How does a binder grip a surface where greasy side chains, exposed backbone and charged groups lie side by side? That is the problem posed by this site on small ribosomal subunit protein uS10. Hydrophobic groups gain from being covered, but polar groups pay for the water they lose unless they find a new partner. Our binder is a nanobody, and every structure and every verdict on binding here is computed from a model rather than measured.

Target sequence: MSQQARVRLAGTSPEDLDDICADVREIANKTGVELSGPVPLPTKTLEVPSRKSPDGEGTATWEHWEMRVHKRLIDIDADERALRQLMRIQVPNDVSIEIVLED

Starting nanobody: QVQLVESGGALVQPGGSLRLSCAASGFTSSIAIMRWYRQAPGKEREWVAGILLSSGLTSYEDSVKGRFTISRDDARNTVYLQMNSLKPEDTAVYYCAANGVFPPPPGGRYQYWGQGTQVTVSS

The two are predicted to dock like this:
């Protein structure tokens, strides 16, 4: 049974995530390995506290902003050439990437 | 408070060696990938090397293969770049970078960078 690398992506821009997914697919094509996904995972909504108005003297008003965290899952064969290229992917500032080896 | 702190940059003669360190602190979960970048004056920052911490697998830019070695000390949450056979074209500020926590906390960053350490290779 071949080992898989599980690539998890999270970010606030689905377009940036999809660009990274395309890069992973290109790596799979170049190295001749199998790829499964990308699979969108449930979106996480985060609340970010912020001041609604900075000019209130003696009283602060707070407002909650939502930030949507989109997620993608990709499984790719754990071929060393593919993994070495994955480590070179340029990751935008709004994307987090995690790579874990699975059986 | 997440921080990456590079150290070890110095002035060396061509053919010399240096070991750079990148210490990570303030991370609440394991770092998956650590990378080294460098930026020479007037040039764009370029990727130098990376290590996948789950397996220890390393990758290098072609111009440094055989001369540079990336390694790790998981107990100290530190990654090293051993640089041998240094050349004047290796002169640059060296940065380490790590991916942020997955998933990122509210207001957190997705990638973290150190402040850089200067490496100068000159007679």
């Amino acid at each position: 049974m071949s080992q898989q690398a599980r690539v998890r992506l999270a970010g606030t821009s689905p377009e940036d995530l999809d660009d990274i997914c395309a890069d992973v697919r290109e790596i799979a094509n170049k190295t001749g390995v199998e790829l499964s996904g990308p699979v969108p995972l449930p979106t996480k909504t985060l609340e970010v506290p912020s001041r609604k108005s900075p000019d209130g003297e003696g009283t602060a008003t707070w407002e909650h902003w939502e930030m949507r965290v989109h997620k993608r899952l990709i499984d790719i064969d754990a071929d060393e050439r593919a993994l070495r290229q994955l480590m070179r992917i340029q990751v935008p500032n709004d994307v987090s990437i995690e790579i874990v080896l699975e059986d | 408070q997440v921080q990456l702190v590079e150290s070890g940059g110095a002035l060396v003669q061509p053919g010399g060696s240096l070991r750079l360190s990148c210490a990570a602190s303030g991370f609440t979960s394991s770092i998956a990938i650590m990378r080294w970048y460098r930026q020479a004056p007037g040039k764009e920052r370029e990727w130098v090397a990376g290590i996948l911490l789950s397996s220890g697998l390393t990758s290098y830019e072609d111009s440094v293969k055989g001369r540079f070695t990336i390694s790790r000390d998981d107990a100290r949450n530190t990654v090293y770049l051993q640089m041998n056979s240094l050349k004047p074209e290796d002169t640059a500020v060296y940065y380490c970078a790590a991916n942020g926590v997955f998933p990122p906390p509210p207001g957190g960053r997705y990638q973290y960078w150190g402040q850089g350490t200067q490496v100068t290779v000159s007679s």

Numbering runs sequentially along each chain, not by an antibody scheme. Each variant is built on, and compared with, the best design so far, which at first is the starting nanobody.

What happens if we combine p.Gly50Asp and p.Ser55Lys in the binder's CDR2 loop with p.Phe102Leu in CDR3?

Prediction: The variant is predicted to bind worse. Beforehand, Gly50 grazes target Met87, Ser55 rests on target Leu101, and Phe102 covers target Arg8, Leu9, Ala10, Ser96 and Glu98. Afterward, the binder cannot be placed reliably. New charges beside hydrophobic residues may be costly, but no single swap can be blamed.

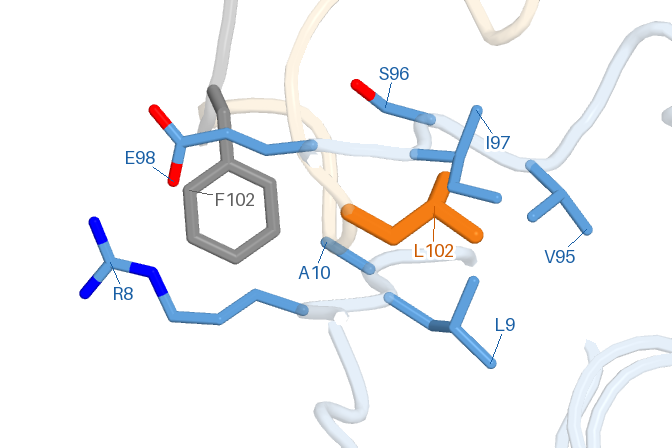
The p.Phe102Leu swap laid onto the earlier pose, with the old side chain gray, the new one orange, and target residues including Arg8, Ala10 and Ser96 blue. The close-ups each come from a single predicted structure, whose polar contacts are dashed; the text goes by what most predictions agree on, which may be fewer bonds.

Is a shorter polar side chain, p.Asn99Ser in CDR3, a help or a hindrance?

Prediction: Predicted binding is reduced. Asn99 hydrogen-bonds to the backbone of target Ile97, whereas serine leaves the pose uncertain. Its hydroxyl probably cannot reach as far toward that strand as the amide does.

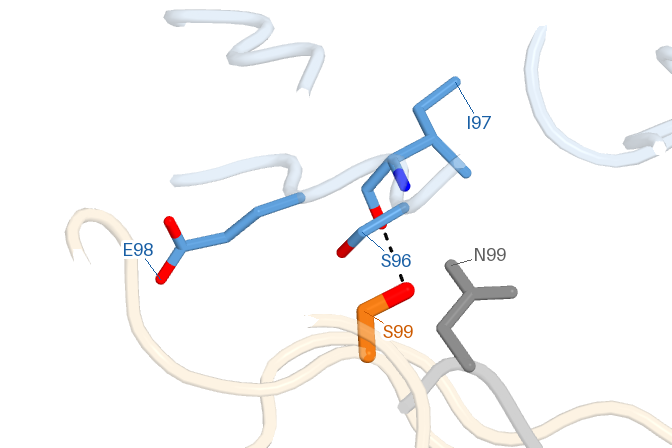
The p.Asn99Ser swap beside target Ser96, Ile97 and Glu98.

What about two neighbors in CDR2, p.Ile51Leu and p.Leu52Pro?

Prediction: The pair is inferior by the score. Ile51 only brushes target Met87, while Leu52 lies against target Met87 and Ile99, and no dependable pose emerges once both change. Proline could shrink that hydrophobic contact and distort the loop, although the two swaps are not separated.

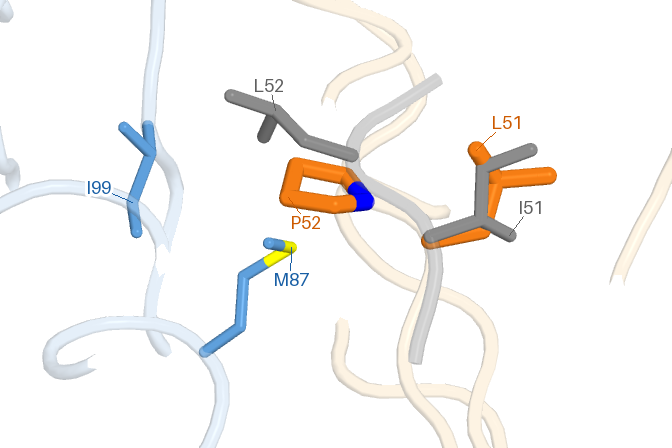
The p.Leu52Pro and p.Ile51Leu swaps laid onto the earlier pose, with target Met87 and Ile99.

Suppose CDR3 trades an aromatic ring for a small polar group, p.Phe102Thr. What follows?

Prediction: Predicted binding is improved, and this becomes the best design so far. Thr102 keeps none of the ring's contacts steadily. Elsewhere, binder Asn99 gains a hydrogen bond to the backbone of target Val95, and binder Tyr110 pairs backbone to backbone with target Asn93, while binder Gln111 loses its bond to target Val91. Removing the ring may let this version of the loop settle closer to the target's backbone.

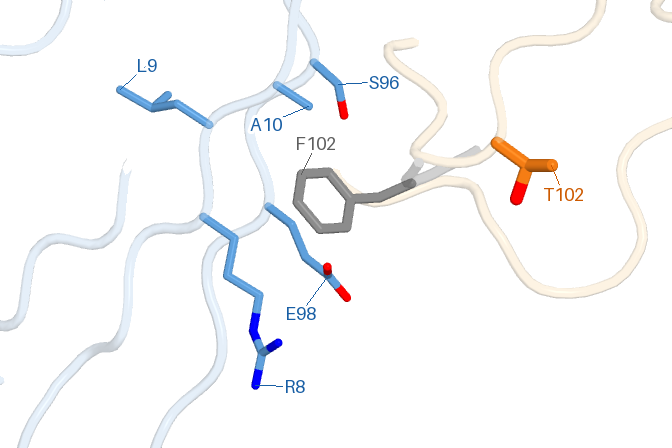
The p.Phe102Thr swap near target Arg8, Leu9, Ala10, Ser96 and Glu98.

How does the site respond to a positive charge in CDR2, p.Leu52Arg?

Prediction: This variant is predicted to bind far worse. Leucine covers target Met87 and Ile99, and with arginine the model finds no convincing placement. Those nonpolar side chains offer little to compensate a buried charge, which likely explains the loss.

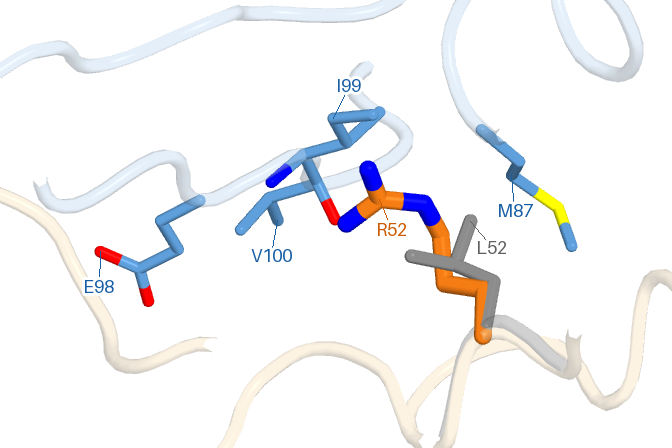
The p.Leu52Arg swap laid onto the earlier pose, near target Met87, Glu98 and Ile99.

And if we keep a charge but change its shape, with p.Arg35Lys in CDR1?

Prediction: Predicted binding is greatly reduced. Arg35 hydrogen-bonds to the backbone of target Met87 and Ile89, but the lysine variant has no trustworthy pose. Positive charge alone seems insufficient, and arginine's broad, flat end may supply a fit that lysine lacks.

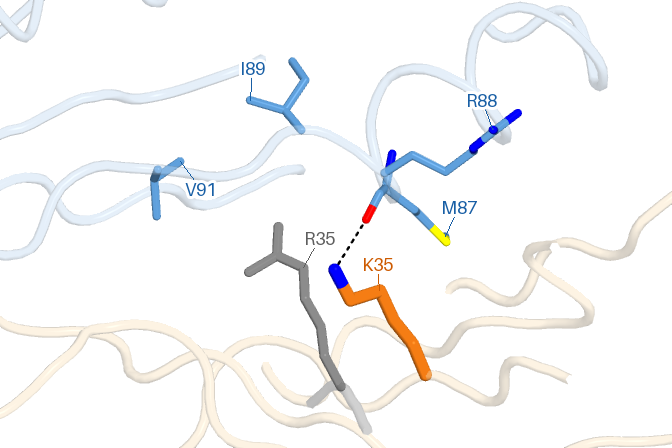
The p.Arg35Lys swap beside target Met87, Arg88, Ile89 and Val91.

What does trimming a CDR2 side chain, p.Leu57Ala, do?

Prediction: The variant is superior by the score, and Ala57 is carried forward. Leu57 presses on target Leu83 and Met87, whereas alanine only skims Met87 and Leu101. Binder Leu52 now reaches target Leu101, though binder Arg35 loses its bond to target Ile89. Less bulk here plausibly lets Leu52 sit more fully on the hydrophobic patch.

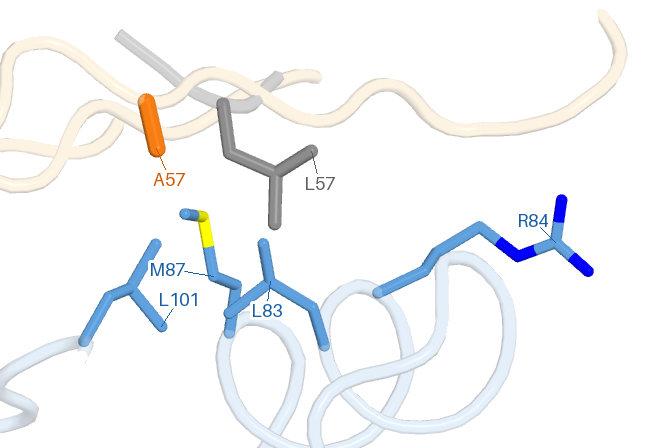
The p.Leu57Ala swap among target Leu83, Arg84, Met87 and Leu101.

Where do we land with p.Thr28Ile in CDR1 plus p.Arg109Ser and p.Tyr110Gly in CDR3?

Prediction: The combination is far inferior by the score. Binder position 28 has no lasting contact either way, and position 109 stays at the fringe of target Asn93. Gly110 keeps the backbone bond to Asn93 but gives up tyrosine's contact with target Asp94, Val95 and Ser96. Binder Asn99 and Gln111 also lose hydrogen bonds. New contacts from binder Ile33, Arg35 and Pro103 apparently cannot compensate, though the cost belongs to the three swaps together.

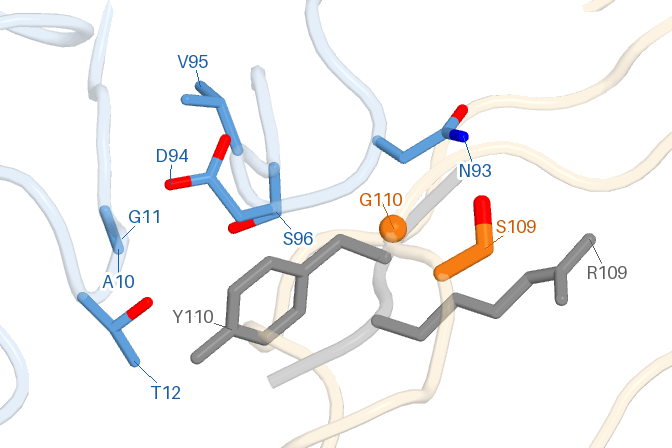
The p.Tyr110Gly and p.Arg109Ser swaps near target Asn93, Asp94, Val95 and Ser96.

What comes of making a CDR3 residue nonpolar, with p.Gln111Leu?

Prediction: It is predicted to bind worse. Gln111 lies against target Asn93 and shares a backbone hydrogen bond with it, while leucine makes only glancing contact with target Val91, Pro92 and Asn93. Binder Ile33 gains contact with target Ile97 and Ile99, but the looser hold on the target loop seems to matter more.

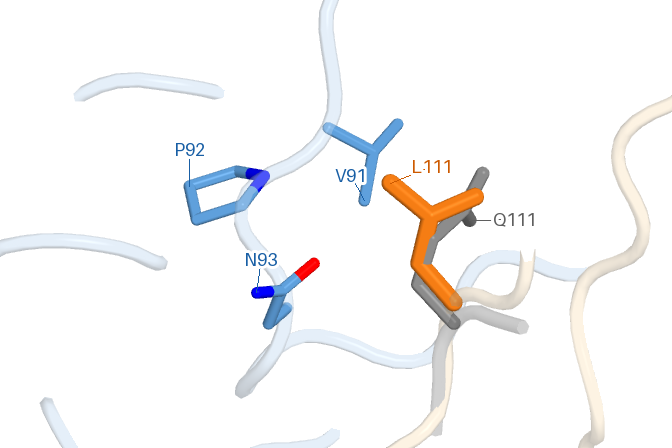
The p.Gln111Leu swap beside target Val91, Pro92 and Asn93.

How does an aromatic ring fare in CDR2, as p.Leu52Tyr?

Prediction: Predicted binding is sharply reduced. Leu52 nestles among target Met87, Ile99 and Leu101, and tyrosine yields no reliable complex. The patch appears to suit a compact aliphatic group better than a long, rigid ring with a polar tip.

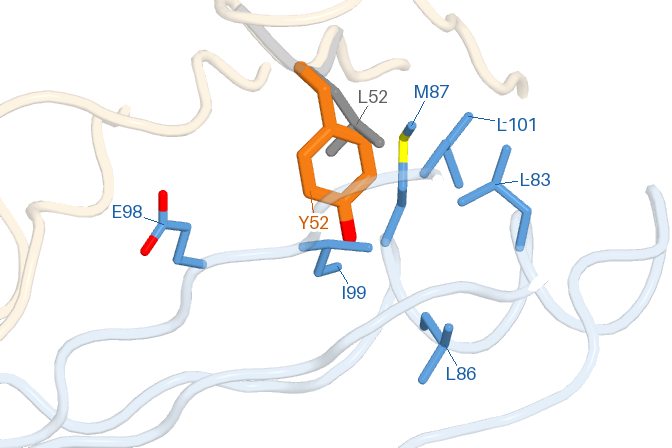
The p.Leu52Tyr swap laid onto the earlier pose, near target Met87, Ile99 and Leu101.

What if CDR3 takes a branched hydrophobic residue, p.Asn99Val?

Prediction: The variant is predicted to bind much worse. Asn99 bonds to the backbone of target Val95 and Ile97 while touching Ser96 and Ile97. With valine, the pose is unresolved. Valine's side chain cannot hydrogen-bond and serine's is short, so this position probably needs both polarity and reach.

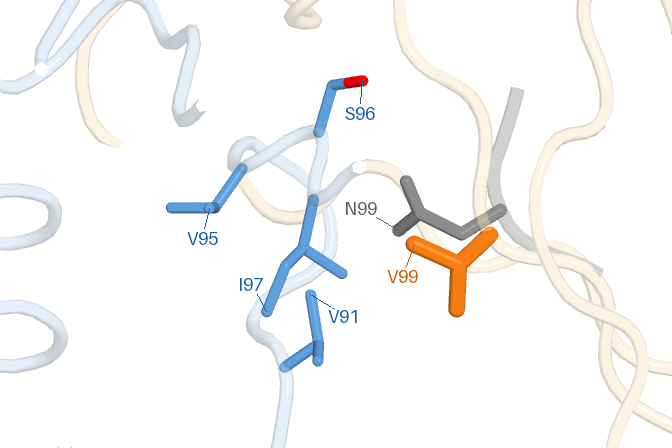
The p.Asn99Val swap laid onto the earlier pose, near target Val95, Ser96 and Ile97.

What should we expect from p.Arg35Pro in CDR1?

Prediction: By the score, it is far inferior. Arg35 bonds to the backbone of target Met87, and the proline variant cannot be positioned with confidence. Proline has neither arginine's reach nor its hydrogen-bond donors, and it may also disturb the nanobody's own strand.

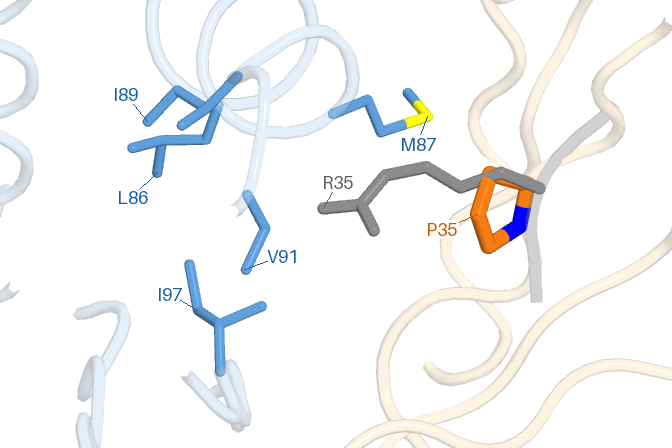
The p.Arg35Pro swap near target Met87, Ile89 and Ile97.

What does p.Tyr110Gly do by itself?

Prediction: Predicted binding is reduced. The backbone bond to target Asn93 survives, but the ring's cover over target Asp94, Val95 and Ser96 goes, as do binder Asn99's bonds to target Val95 and Ile97. Binder Ile33 and Arg35 gain contacts without making up the difference. The ring may both bury surface and hold CDR3 in register.

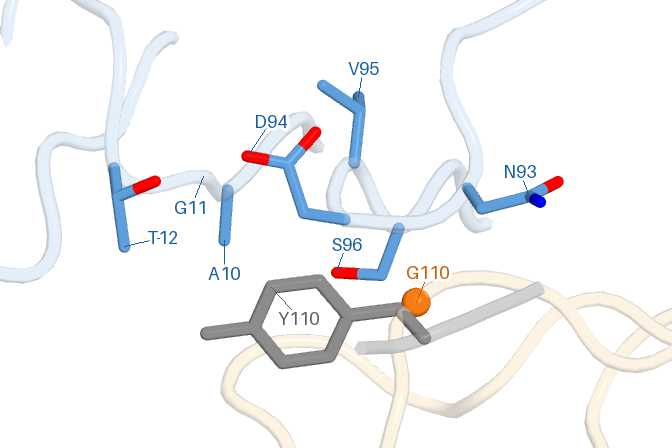
The p.Tyr110Gly swap beside target Asn93, Asp94, Val95 and Ser96.

How does a neutral aromatic residue compare in CDR1, with p.Arg35Tyr?

Prediction: Predicted binding is essentially unchanged, and Arg35 stays. Tyrosine loses the bond to the backbone of target Met87 and only lightly touches Met87 and Ile97, while binder Gln111 loses its backbone bond to target Asn93. The contacts do not explain this tolerance. Perhaps a large, flat group fills the space in a way that lysine and proline cannot.

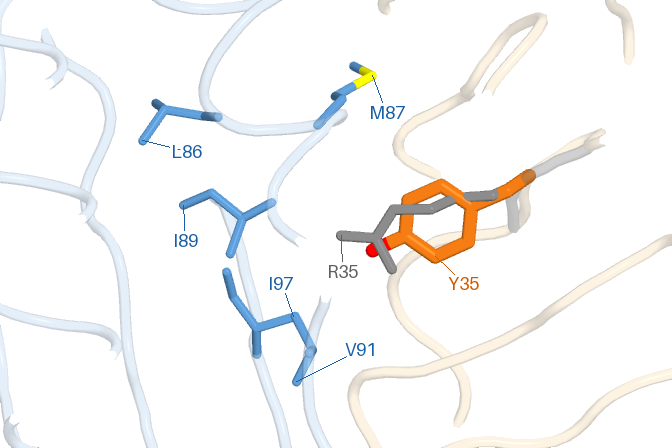
The p.Arg35Tyr swap near target Met87, Ile89 and Ile97.

Which way does a charged residue in CDR3, p.Gln111Lys, move things?

Prediction: The variant is inferior by the score. Lysine finds a hydrogen bond to the backbone of target Val91, and binder Ile33 gains contact with target Ile99, but glutamine's close fit and backbone bond with target Asn93 disappear. As with leucine, weaker engagement of Asn93 is a plausible cause.

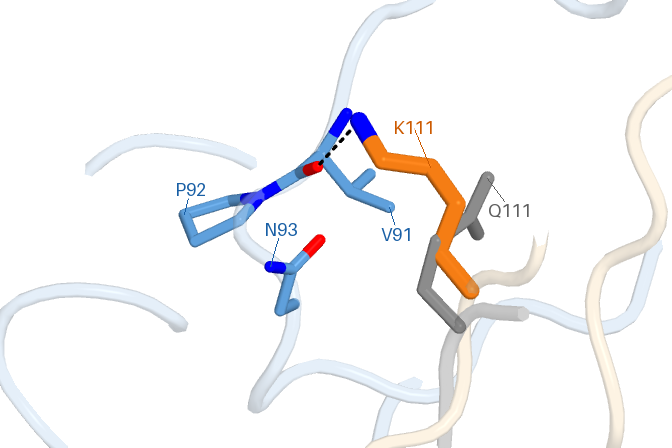
The p.Gln111Lys swap beside target Val91, Pro92 and Asn93.

What happens when p.Ile33Met in CDR1 accompanies p.Tyr110Gly?

Prediction: The pair is predicted to bind better, and both swaps enter the best design so far. Ile33 only grazes target Met87, Ile97 and Ile99, whereas the longer, flexible methionine settles onto Met87 and Ile99. Gly110 again keeps its backbone bond while the ring contacts and binder Asn99's hydrogen bonds vanish. Binder Arg35 regains target Ile89, and binder Thr102 meets target Arg8 and Leu9. Since the glycine swap alone is unfavorable on the same design, the credit points to Met33, at least in this pairing.

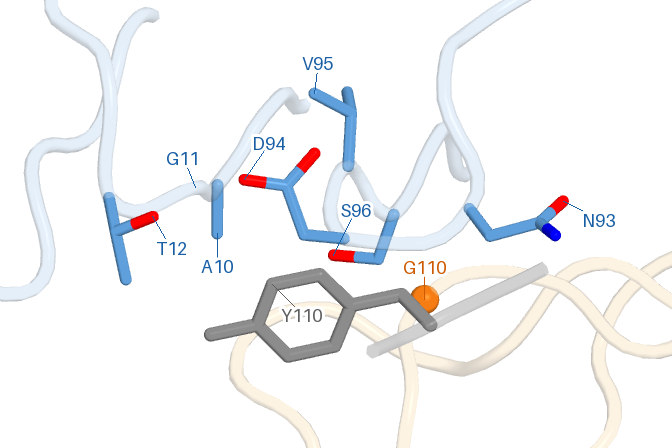
The p.Tyr110Gly swap of this pair, near target Asn93, Asp94, Val95 and Ser96.

What do we get by putting aromatic rings into CDR3 through p.Gly100Phe, p.Thr102Phe and p.Gly110Tyr?

Prediction: Predicted binding is improved, and all three are kept. Gly100 merely brushes the target strand, but Phe100 bonds through its backbone to target Ser96. Thr102 has by now formed hydrogen bonds with target Arg8, Ser96 and Glu98. Phe102 instead lies against target Ala10, Lys44, Leu46 and Val69, with its backbone bonded to Ser96. Tyr110 again covers target Asp94, Val95 and Ser96.

Binder Val101 also gains target Glu98, although binder Met33 lets go of target Ile99 and binder Gln111 loses its bonds to target Asn93. Phe102 occupies a different, largely hydrophobic patch from the one it covers at the start, which may be why a ring suits it now. No swap can claim the gain alone.

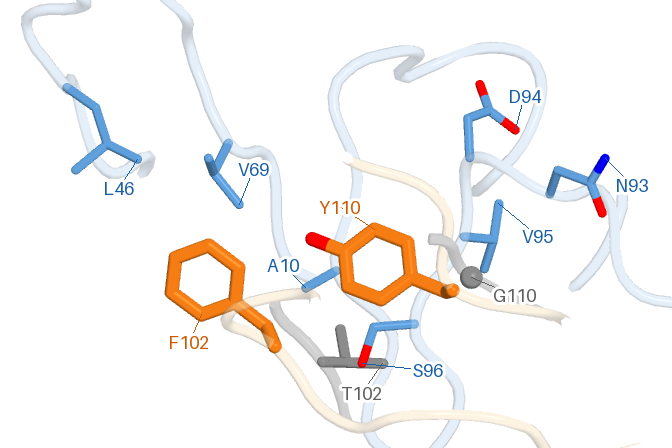
The p.Thr102Phe and p.Gly110Tyr swaps, with the old binder laid onto the new pose, near target Ala10, Leu46, Val69 and Asn93 through Ser96.

How much does one extra carbon in CDR3, p.Val101Leu, matter?

Prediction: Predicted binding is about the same, so Val101 remains. Either side chain rests on target Glu98, although binder Ala32 loses its contact with that residue. Both aliphatic groups seem able to cover the glutamate's nonpolar stem.

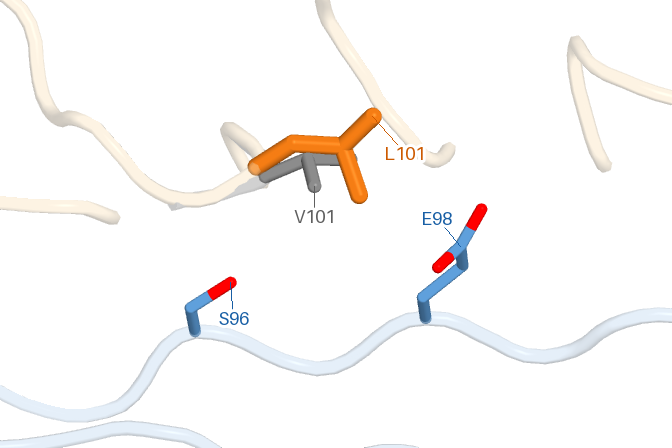
The p.Val101Leu swap beside target Ser96 and Glu98.

What results from pairing p.Phe102Arg with p.Tyr110Gly in CDR3?

Prediction: This variant is predicted to bind far worse. Arg102 abandons the patch around target Leu46 and Val69, and Gly110 loses even the backbone bond to target Asn93. The pose shifts, and the salt bridge from binder Lys65 to target Glu80 breaks. Removing both rings probably frees CDR3 at two anchoring points, though their shares cannot be separated.

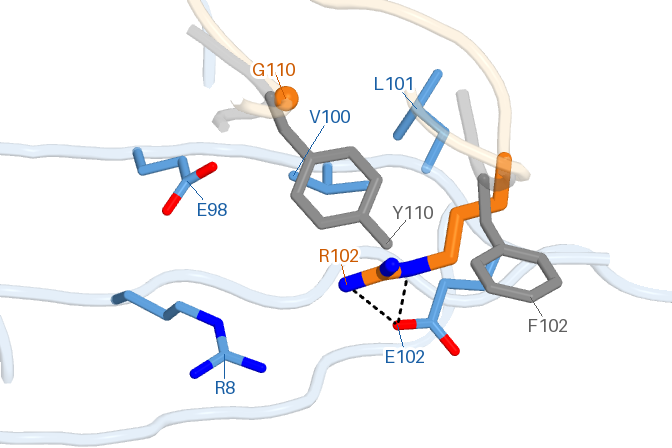
The p.Phe102Arg and p.Tyr110Gly swaps, with the old binder laid onto the new pose, near target Arg8, Glu98 and Val100.

The best design overall differs from the start by p.Ile33Met, p.Leu57Ala and p.Gly100Phe. It is predicted to bind far better than the starting nanobody, with a confidently modelled interface.

Final sequence: QVQLVESGGALVQPGGSLRLSCAASGFTSSIAMMRWYRQAPGKEREWVAGILLSSGATSYEDSVKGRFTISRDDARNTVYLQMNSLKPEDTAVYYCAANFVFPPPPGGRYQYWGQGTQVTVSS

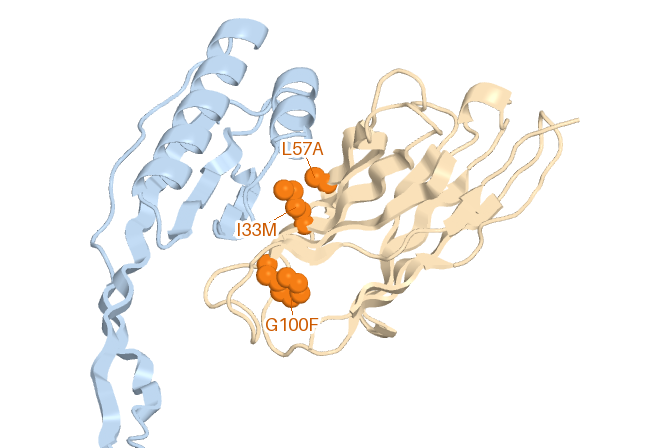
The whole final complex, with the target pale blue, the binder pale orange, and side chains that differ from the start as orange spheres.

So what does this target want? On its hydrophobic patch of Met87, Ile99 and Leu101, the predictions favor leucine at binder position 52, with a small alanine nearby at 57. They also favor methionine at 33, though its contacts fade in the final pose. At binder position 35, arginine bonds to the target backbone, and tyrosine scores about as well.

Along the target's stretch from Val91 to Glu98, the predictions favor binder amides at 99 and 111, an aliphatic residue at 101, and tyrosine at 110, which adds a covering ring to a backbone hydrogen bond. Phenylalanine at 102 is favored in company with Phe100 and Tyr110, where it reaches target Leu46 and Val69, whereas threonine does better in the starting loop. The binder's framework completes the modelled interface, although no variant tests it: Trp47 lies on the target helix, and Glu61, Asp62 and Lys65 form salt bridges with target Arg88, Arg84 and Glu80, respectively.

In the binder, the predictions argue against charge or aromatic bulk at 52, lysine or proline at 35, serine or valine at 99, leucine or lysine at 111, and stripping the rings from 102 and 110 together.